The target is a PemK/MazF family toxin from an Actinomycetes type II toxin-antitoxin system: MQYAVEVDGEPDPGEVVWGWVPYEDDPTRGKDRPVLLLAHHDSEWVGLMLSSQDHTRDPEREARHGRHWMDVGAGGWDREGRPSEVRLDRLLRLDDASIRREGAALPRPVFDQVVARAKQFHDLG

The starting binder is a nanobody: QLQLVESGGGLVQAGGSMRLSCAASRNVRGYYVGWHRQAPGKQRELVAKILEYSATYADSVKGRFTISRDNTKNTVYLQMNSLKVEDTAVYYCAAESVLSRQVYWGQGTQVTVSS

Structure prediction before any mutation:
């Protein structure tokens, strides 16, 4: 996975975009959330959702439900400047036409750490 | 590295059904796993692929084929219904890592649909 944030008209790995994230227990419902872009394949992006809620206060409870989070700090995807966490264990698929860009991205060292942690849950070759 | 082993191929009459299995040597979370097929004299073509539980199908097989996965067995299945003679091909399992883009292929299994 290669970090590639650019100031052009195309999204890049490392960028945080907004997209519709279906609920796991009811995919007919969901929520609009920031999504870290990881990889592009066949006109779709694969990414990981972000949240401003602090799931690391009780990580054992989250892990019992199969959810694993990492702090990624604050950035341009949150106008209030709140710190965010990324969910490591659930890959998301987003069509190119369904994402909305705001020009925000993770710093490269944070992105590299996210990818390294995500390997615990996804065999990345 | 990652090894893929197909099974379930063989001879079937048109209109029949068959299920292919692709057993992976380790977990394939984070991979597009799918089936490609190659008929004699034709190029290999995508039949179906799945990431997590989201599946994509070639137009020629929609409504007849279903791809699914069992993560406890590291296995991906292709259920083929309403088979046609033109479905005759060698079917290959392939896994592409979403992040590294590395692609692994199985050895193929023959499916022959007789009229």
């Amino acid at each position: 996975m290669q970090y590639a944030v650019e100031v052009d008209g195309e999204p890049d790995p490392g960028e945080v975009v907004w997209g519709w994230v279906p609920y796991e227990d009811d995919p007919t419902r969901g929520k609009d959330r920031p999504v870290l872009l990881l990889a592009h394949h066949d006109s779709e992006w694969v990414g990981l959702m972000l949240s401003s809620q602090d799931h690391t206060r009780d990580p054992e409870r989250e892990a019992r439900h199969g959810r694993h989070w990492m702090d990624v700090g604050a950035g341009g995807w949150d106008r209030e400047g709140r710190p965010s966490e990324v969910r490591l264990d659930r890959l998301l698929r987003l069509d190119d036409a369904s994402i909305r860009r705001e020009g925000a991205a993770l710093p490269r060292p944070v992105f590299d750490q996210v990818v390294a942690r995500a390997k615990q849950f996804h065999d990345l070759g | 590295q990652l090894q893929l082993v197909e099974s379930g191929g063989g001879l079937v009459q048109a209109g029949g059904s068959m299920r292919l299995s692709c057993a992976a040597s380790r977990n394939v979370r984070g991979y597009y796993v799918g089936w490609h097929r190659q008929a004699p004299g034709k190029q290999r073509e995508l039949v179906a692929k799945i990431l997590e539980y989201s599946a994509t199908y070639a137009d020629s097989v929609k409504g007849r084929f279903t791809i699914s996965r069992d993560n406890t067995k590291n296995t991906v299945y292709l259920q083929m219904n309403s088979l046609k003679v033109e479905d005759t091909a060698v079917y290959y399992c392939a896994a592409e890592s979403v992040l590294s883009r590395q692609v692994y292929w199985g050895q193929g299994t023959q499916v022959t649909v007789s009229s």

The site combines the target's strand residues Leu38 to His41, Glu44, Val46 and Arg93 with a loop at Asp89 to Leu91 and the tail, His122 to Gly125. Met1, Asp42 and the helical Val115 and Lys119 complete it. Numbering is sequential along each chain, rather than by an antibody scheme. All structures and outcomes here are computed predictions, untested by experiment.

Q: The starting binder has no reliable placement on the target, so its contacts are unknown. How does Arg29Tyr/Lys49Thr, which removes positive charges from CDR1 and CDR2, fare?

A: It is a poorer predicted binder and is dropped. The mutant cannot be placed reliably either, so contacts offer no explanation.

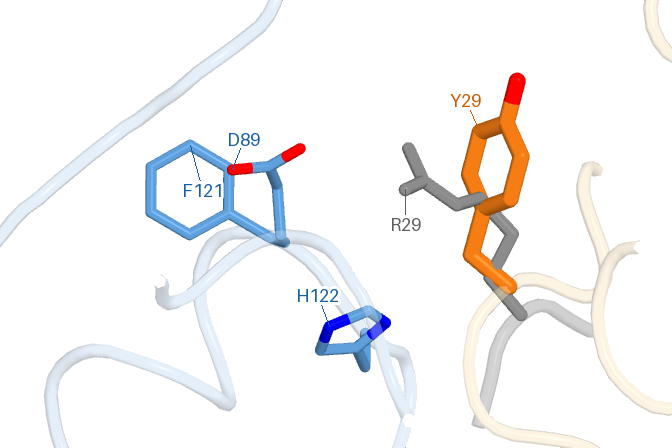
Arg29Tyr with target Asp89, Phe121 and His122, the old side chain in gray, the new in orange and the target in blue. Each close-up shows one of several predicted models, with close polar atoms joined by dashes; the text goes by what most predictions agree on, which may be fewer bonds.

Q: What follows from Ser100Phe/Arg101Thr, which adds an aromatic ring to CDR3 and removes a charge?

A: A predicted loss. The pose stays uncertain, leaving no identifiable partner for the ring.

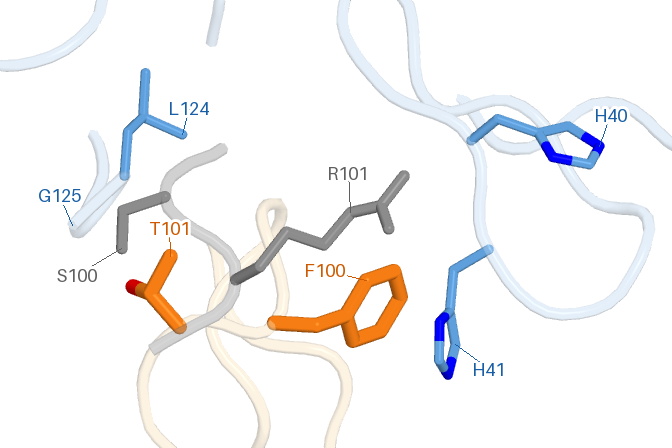
Ser100Phe/Arg101Thr with target His40, His41, Leu124 and Gly125.

Q: Tyr32Met/Leu51Asn trades a CDR1 ring for a flexible chain and makes a hydrophobic CDR2 position polar. How does it compare?

A: This is a poorer predicted binder than the start, with no dependable interface to show why.

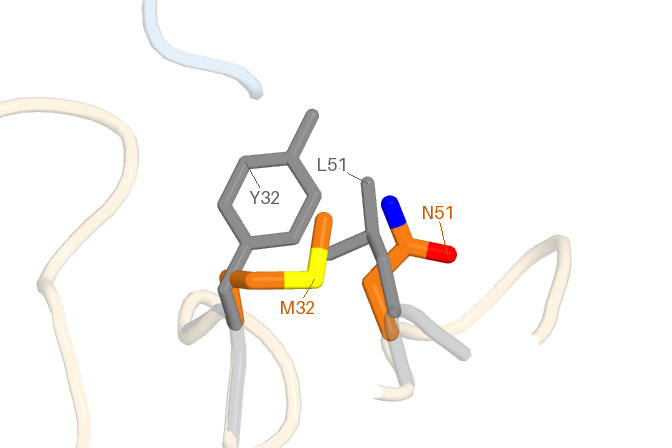
Tyr32Met/Leu51Asn, with the old binder laid onto the new pose and no target residue near enough to draw.

Q: Asn27Lys/Ser54Gln adds a positive charge to CDR1 and lengthens a polar side chain in CDR2. What happens?

A: The pair brings a predicted loss, and where either residue meets the target remains unresolved.

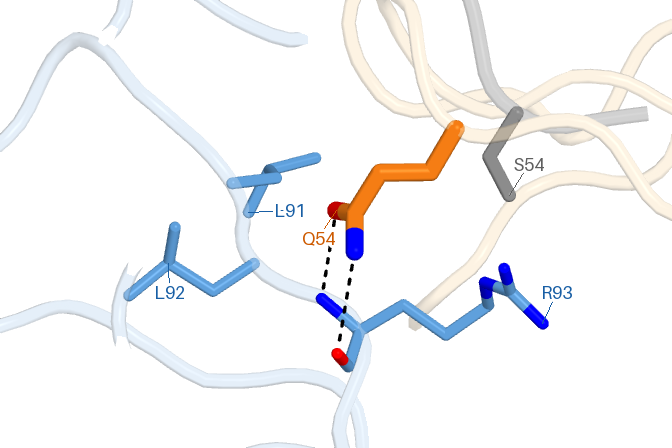
Ser54Gln with target Leu91, Leu92 and Arg93.

Q: Tyr31Glu/Glu96Gln puts an acid in place of a CDR1 ring and neutralizes an acid in CDR3. What is the effect?

A: Moving the charge gives a poorer predicted binder, still without a settled pose.

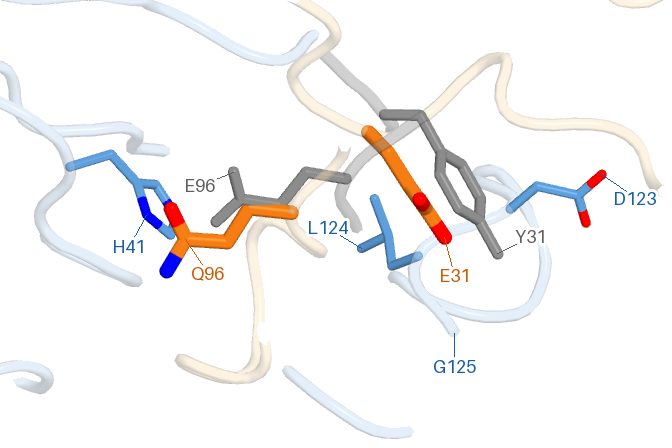
Tyr31Glu/Glu96Gln with target His41, Asp123, Leu124 and Gly125.

Q: Within CDR3, how does Glu96Ser/Leu99Ile do, removing an acid and shifting a hydrophobic branch toward the backbone?

A: It is a predicted loss. The placement is too doubtful to suggest a cause.

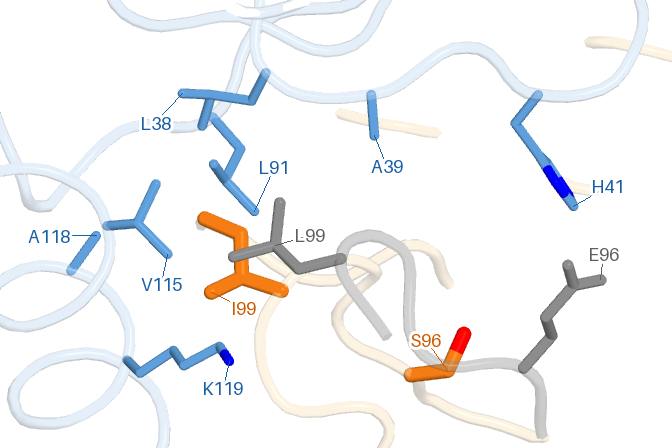
Glu96Ser/Leu99Ile with target residues including Leu38, His41, Leu91 and Val115.

Q: Arg29Met/Glu52Lys removes a CDR1 charge and reverses one in CDR2. What results?

A: A poorer predicted binder, in which neither new side chain has trustworthy contacts.

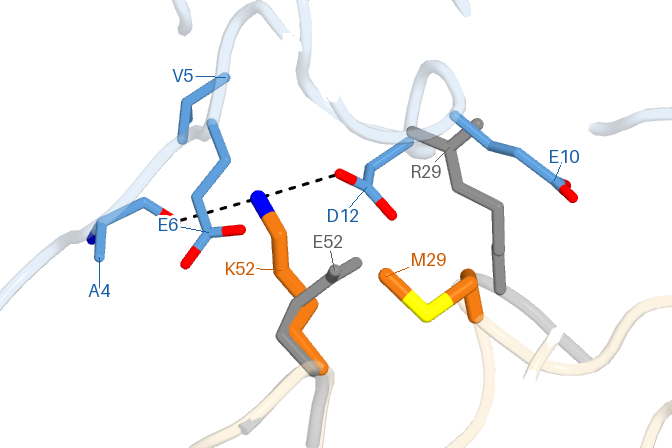
Arg29Met/Glu52Lys with target Glu6, Glu10 and Asp12, the old binder laid onto the new pose.

Q: Arg29Asn/Gly30Gln places neighboring amides in CDR1, one replacing a flexible glycine. How does it fare?

A: The outcome is a predicted loss with no clear pose. The starting sequence remains the best design so far.

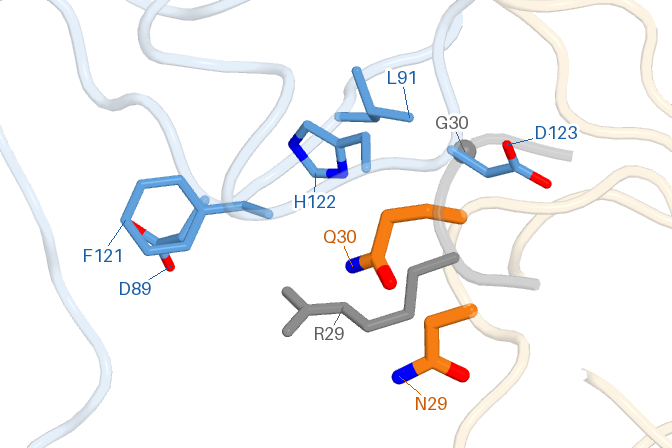
Arg29Asn/Gly30Gln with target Asp89, Leu91 and Phe121 to Asp123.

Q: Glu52Gln/Ser97Thr neutralizes a CDR2 acid and adds a methyl group in CDR3. How does it compare?

A: It brings a large predicted gain and becomes the best design so far. The binder now adopts a defined pose, with Gln52 against target Arg90 and Leu91, and Thr97 against target Leu124 and Gly125. Losing the charge may ease the approach to the loop bearing target Asp89, while the methyl may improve packing on the tail. This mutant cannot separate the two effects.

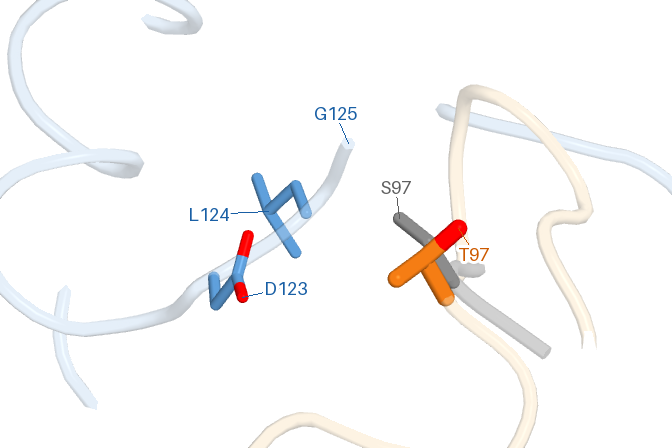
Ser97Thr with target Asp123, Leu124 and Gly125.

Q: In CDR3, Val98 lies against target Val46 and Leu124, and Leu99 against target Leu38 and Leu124. Both backbones hydrogen-bond to that of Leu124, and Val98's also bonds to target His41. What does Val98Tyr/Leu99His do?

A: It makes a far poorer predicted binder and is dropped. The defined pose disappears, probably because larger, more polar rings fit this hydrophobic patch badly and disturb the backbone pairing.

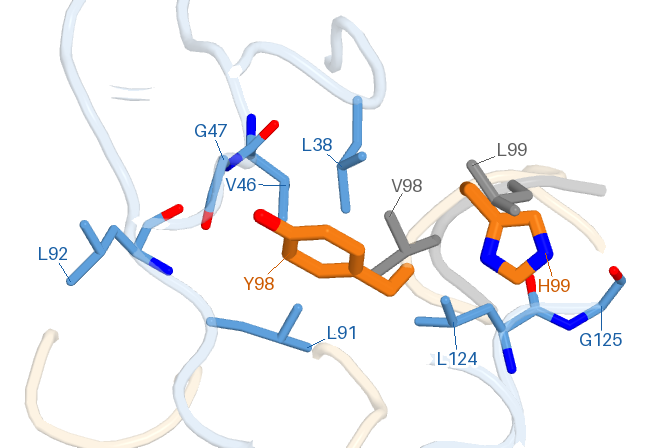
Val98Tyr/Leu99His laid onto the earlier pose, with target residues including Leu38, Val46 and Leu124.

Q: Binder Tyr32 rests on target His41, Glu44 and Val46 and hydrogen-bonds to Glu44, while binder Thr56 only grazes target Glu44 and Arg93. What comes of Tyr32Phe/Thr56Ser?

A: A predicted gain, and both substitutions are carried forward. Phe32 gives up Glu44 and sits against target His41, Val46 and Arg93, while Ser56 hydrogen-bonds to Arg93. Binder Gln52 also gains hydrogen bonds to the target backbone at Asp89 and Leu91. Trimming the two side chains may let CDR2 settle more snugly, outweighing a new approach between the like charges of binder Lys49 and target Arg93.

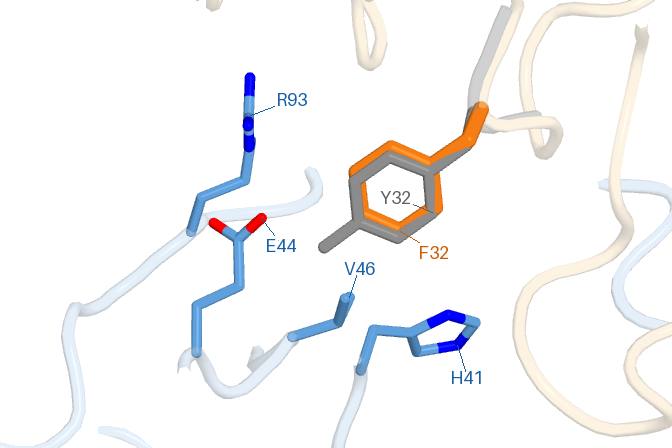
Tyr32Phe with target His41, Glu44, Val46 and Arg93.

Q: Binder Gln52 now both bonds to and leans on the target's Asp89 to Leu91 loop, whereas binder Ala55 just brushes target Arg93. How does Gln52Glu/Ala55Gly fare?

A: The predicted loss is large. Glu52 keeps only its contact with target Leu91. Gly55 still brushes Arg93, but binder Ser54 and Ser56 lose their hydrogen bonds to it. Glutamate cannot donate hydrogen bonds to backbone carbonyls as glutamine can, and Asp89 may repel it. Glycine could also loosen CDR2.

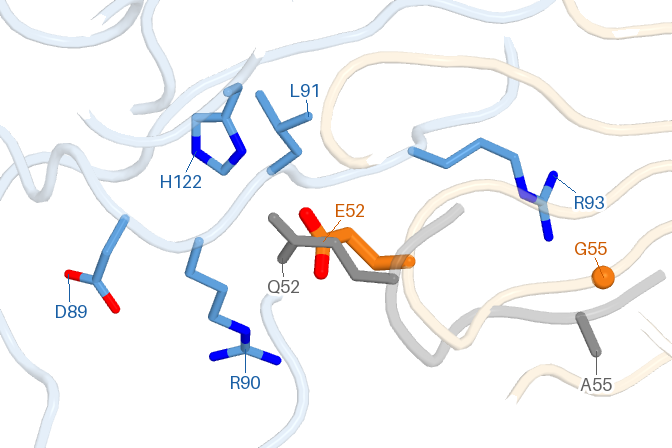
Gln52Glu/Ala55Gly with target Asp89 to Leu91, Arg93 and His122.

Q: Binder Phe32 contacts target His41, Val46 and Arg93, and binder Val98 nestles against target Val46 and Leu124. What is the effect of Phe32Tyr/Val98Ile?

A: The mutant is a far poorer predicted binder. Locally little seems amiss: Tyr32 regains its bond to target Glu44, and Ile98 keeps valine's contacts and adds a backbone bond to Leu124. However, binder Leu51 parts from target Arg93, and binder Gln52 loses its bond to target Asp89. The added bulk may push CDR2 out of position.

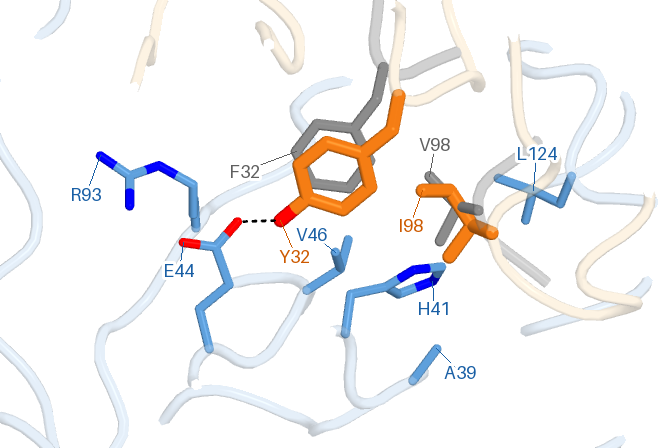
Phe32Tyr/Val98Ile with target His41, Glu44, Val46, Arg93 and Leu124.

Q: Binder Ser100 pairs its backbone with target Leu124 and touches Gly125, while binder Gln52 bonds to target Asp89 and Leu91. What follows from Gln52Glu/Ser100Gly?

A: A large predicted loss. Glu52 retains only Leu91, Gly100 scarcely reaches Leu124, and binder Phe32 and Leu51 both leave target Arg93. The missing amide is again a plausible cause, though a more flexible CDR3 may contribute.

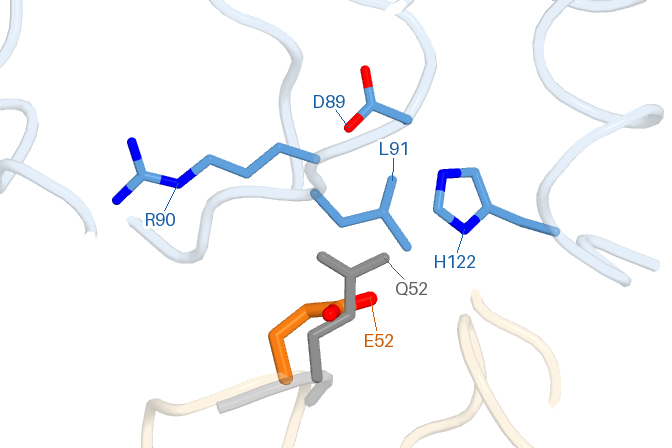
Gln52Glu with target Asp89, Arg90, Leu91 and His122.

Q: Binder Tyr31 lies against target Asp123 and hydrogen-bonds to it. Binder Ser54 rests on target Arg93 and bonds to it through its own backbone. How does Tyr31Leu/Ser54Gly compare?

A: It is a poorer predicted binder. Leu31 keeps the packing without the hydrogen bond, and Gly54 keeps the hydrogen bond without the packing. Binder Gln52 also loses its bond to target Asp89. Both original side chains may help steady the interface.

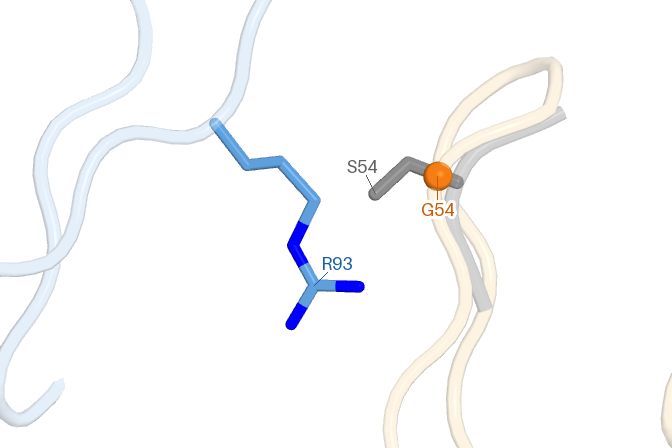
Ser54Gly with target Arg93.

Q: Binder Ser100 lies along the target's tail, and binder Arg101 both presses on and hydrogen-bonds to target His41. What does Ser100Asp/Arg101Thr do?

A: It gives a predicted loss. Asp100 touches only target Gly125, Thr101 hardly reaches His41, and binder Leu99 leaves target Leu38. Threonine is probably too short to stand in for arginine, and an acid may be unwelcome near the target's terminal carboxylate.

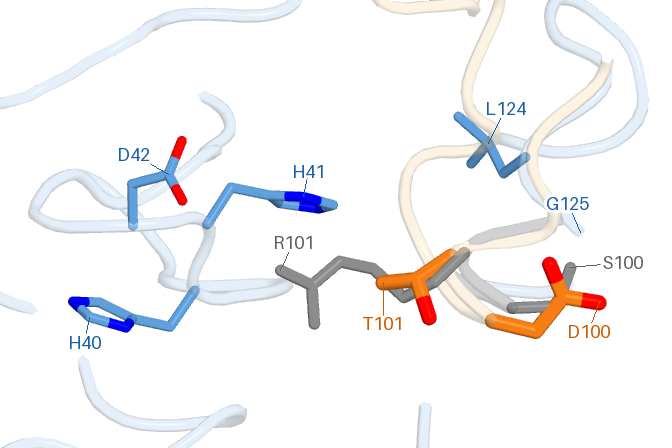
Ser100Asp/Arg101Thr with target His40 to Asp42, Leu124 and Gly125.

Q: With binder Gln52 on the target's Asp89 to Leu91 loop and binder Val98 on target Val46 and Leu124, how does Gln52Glu/Val98Ile fare?

A: A far poorer predicted binder results, leaving the best design so far unchanged. Ile98 preserves valine's contacts and adds a backbone bond to Leu124, but Glu52 merely skims target Leu91 and His122. Every mutant restoring this glutamate suffers a large predicted loss, which implicates it, although it is never tested alone and isoleucine may share the blame.

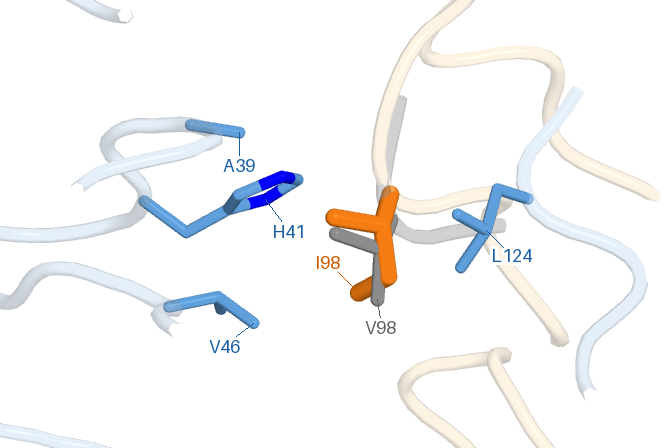
Val98Ile with target Ala39, His41, Val46 and Leu124.

Q: Binder Ala55 makes glancing contact with target Arg93, and binder Thr97 sits against target Leu124 and Gly125. What comes of Ala55Val/Thr97Phe?

A: Enlarging both brings a large predicted loss, and the binder can no longer be placed reliably. A phenyl ring may not fit where threonine meets the tail, though valine could also disturb CDR2.

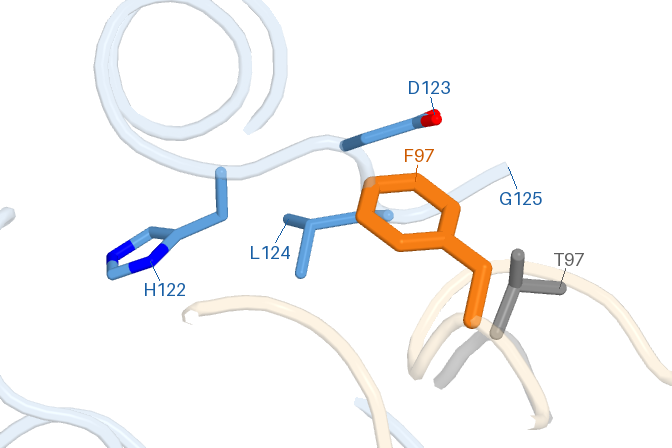
Thr97Phe laid onto the earlier pose, with target His122 to Gly125.

Q: Binder Arg29 forms a salt bridge with target Asp89 and hydrogen-bonds to its backbone. Binder Ser100 pairs with the backbone of target Leu124 and touches Gly125. What is the effect of Arg29Gly/Ser100Thr?

A: This is a better predicted binder, and both substitutions are kept. Gly29 only grazes target His122, and Thr100 rests on Gly125 without the backbone bond. These contacts do not explain the gain. Glycine may relax CDR1, or threonine may favor an extended CDR3.

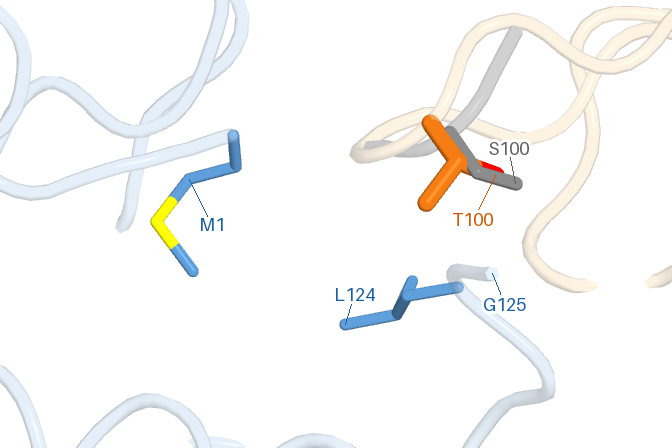
Ser100Thr with target Met1, Leu124 and Gly125.

The best design overall carries Arg29Gly/Tyr32Phe/Glu52Gln/Thr56Ser/Ser97Thr/Ser100Thr and is a far better predicted binder than the start, with a confidently modelled interface: QLQLVESGGGLVQAGGSMRLSCAASRNVGGYFVGWHRQAPGKQRELVAKILQYSASYADSVKGRFTISRDNTKNTVYLQMNSLKVEDTAVYYCAAETVLTRQVYWGQGTQVTVSS

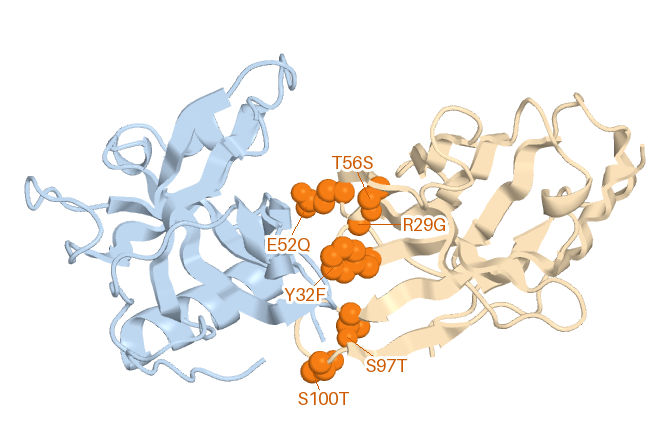
The whole final complex, with the target in pale blue, the binder in pale orange and side chains that differ from the start as orange spheres.

The predictions favor a CDR3 that runs along the target's tail with modestly sized side chains. Binder Val98 and Leu99 pair their backbones with target Leu124 and together cover it along with Met1, Leu38 and Val46. Threonines at 97 and 100 lie against the tail's end, and the long Arg101 reaches target His40 and His41.

In CDR2, they favor a neutral hydrogen-bond donor at 52, where glutamine engages target His122 and the backbone of Asp89 and Leu91. Hydrophobic Leu51 and small serines at 54 and 56 gather around target Arg93, while Lys49 forms salt bridges with target Asp42 and Glu44. In CDR1, Phe32 covers target His41, Val46 and Arg93, and Arg26 and Tyr31 give target Asp123 polar partners. A salt bridge from position 29 is dispensable.

The predictions disfavor an acid at binder position 52, rings at 97 to 99, added bulk at 32 and 98 together, and shorter side chains at 31 and 101. Because every mutant changes two positions, these preferences are inferred from pairs, and the case for glutamine at 52 is the best supported.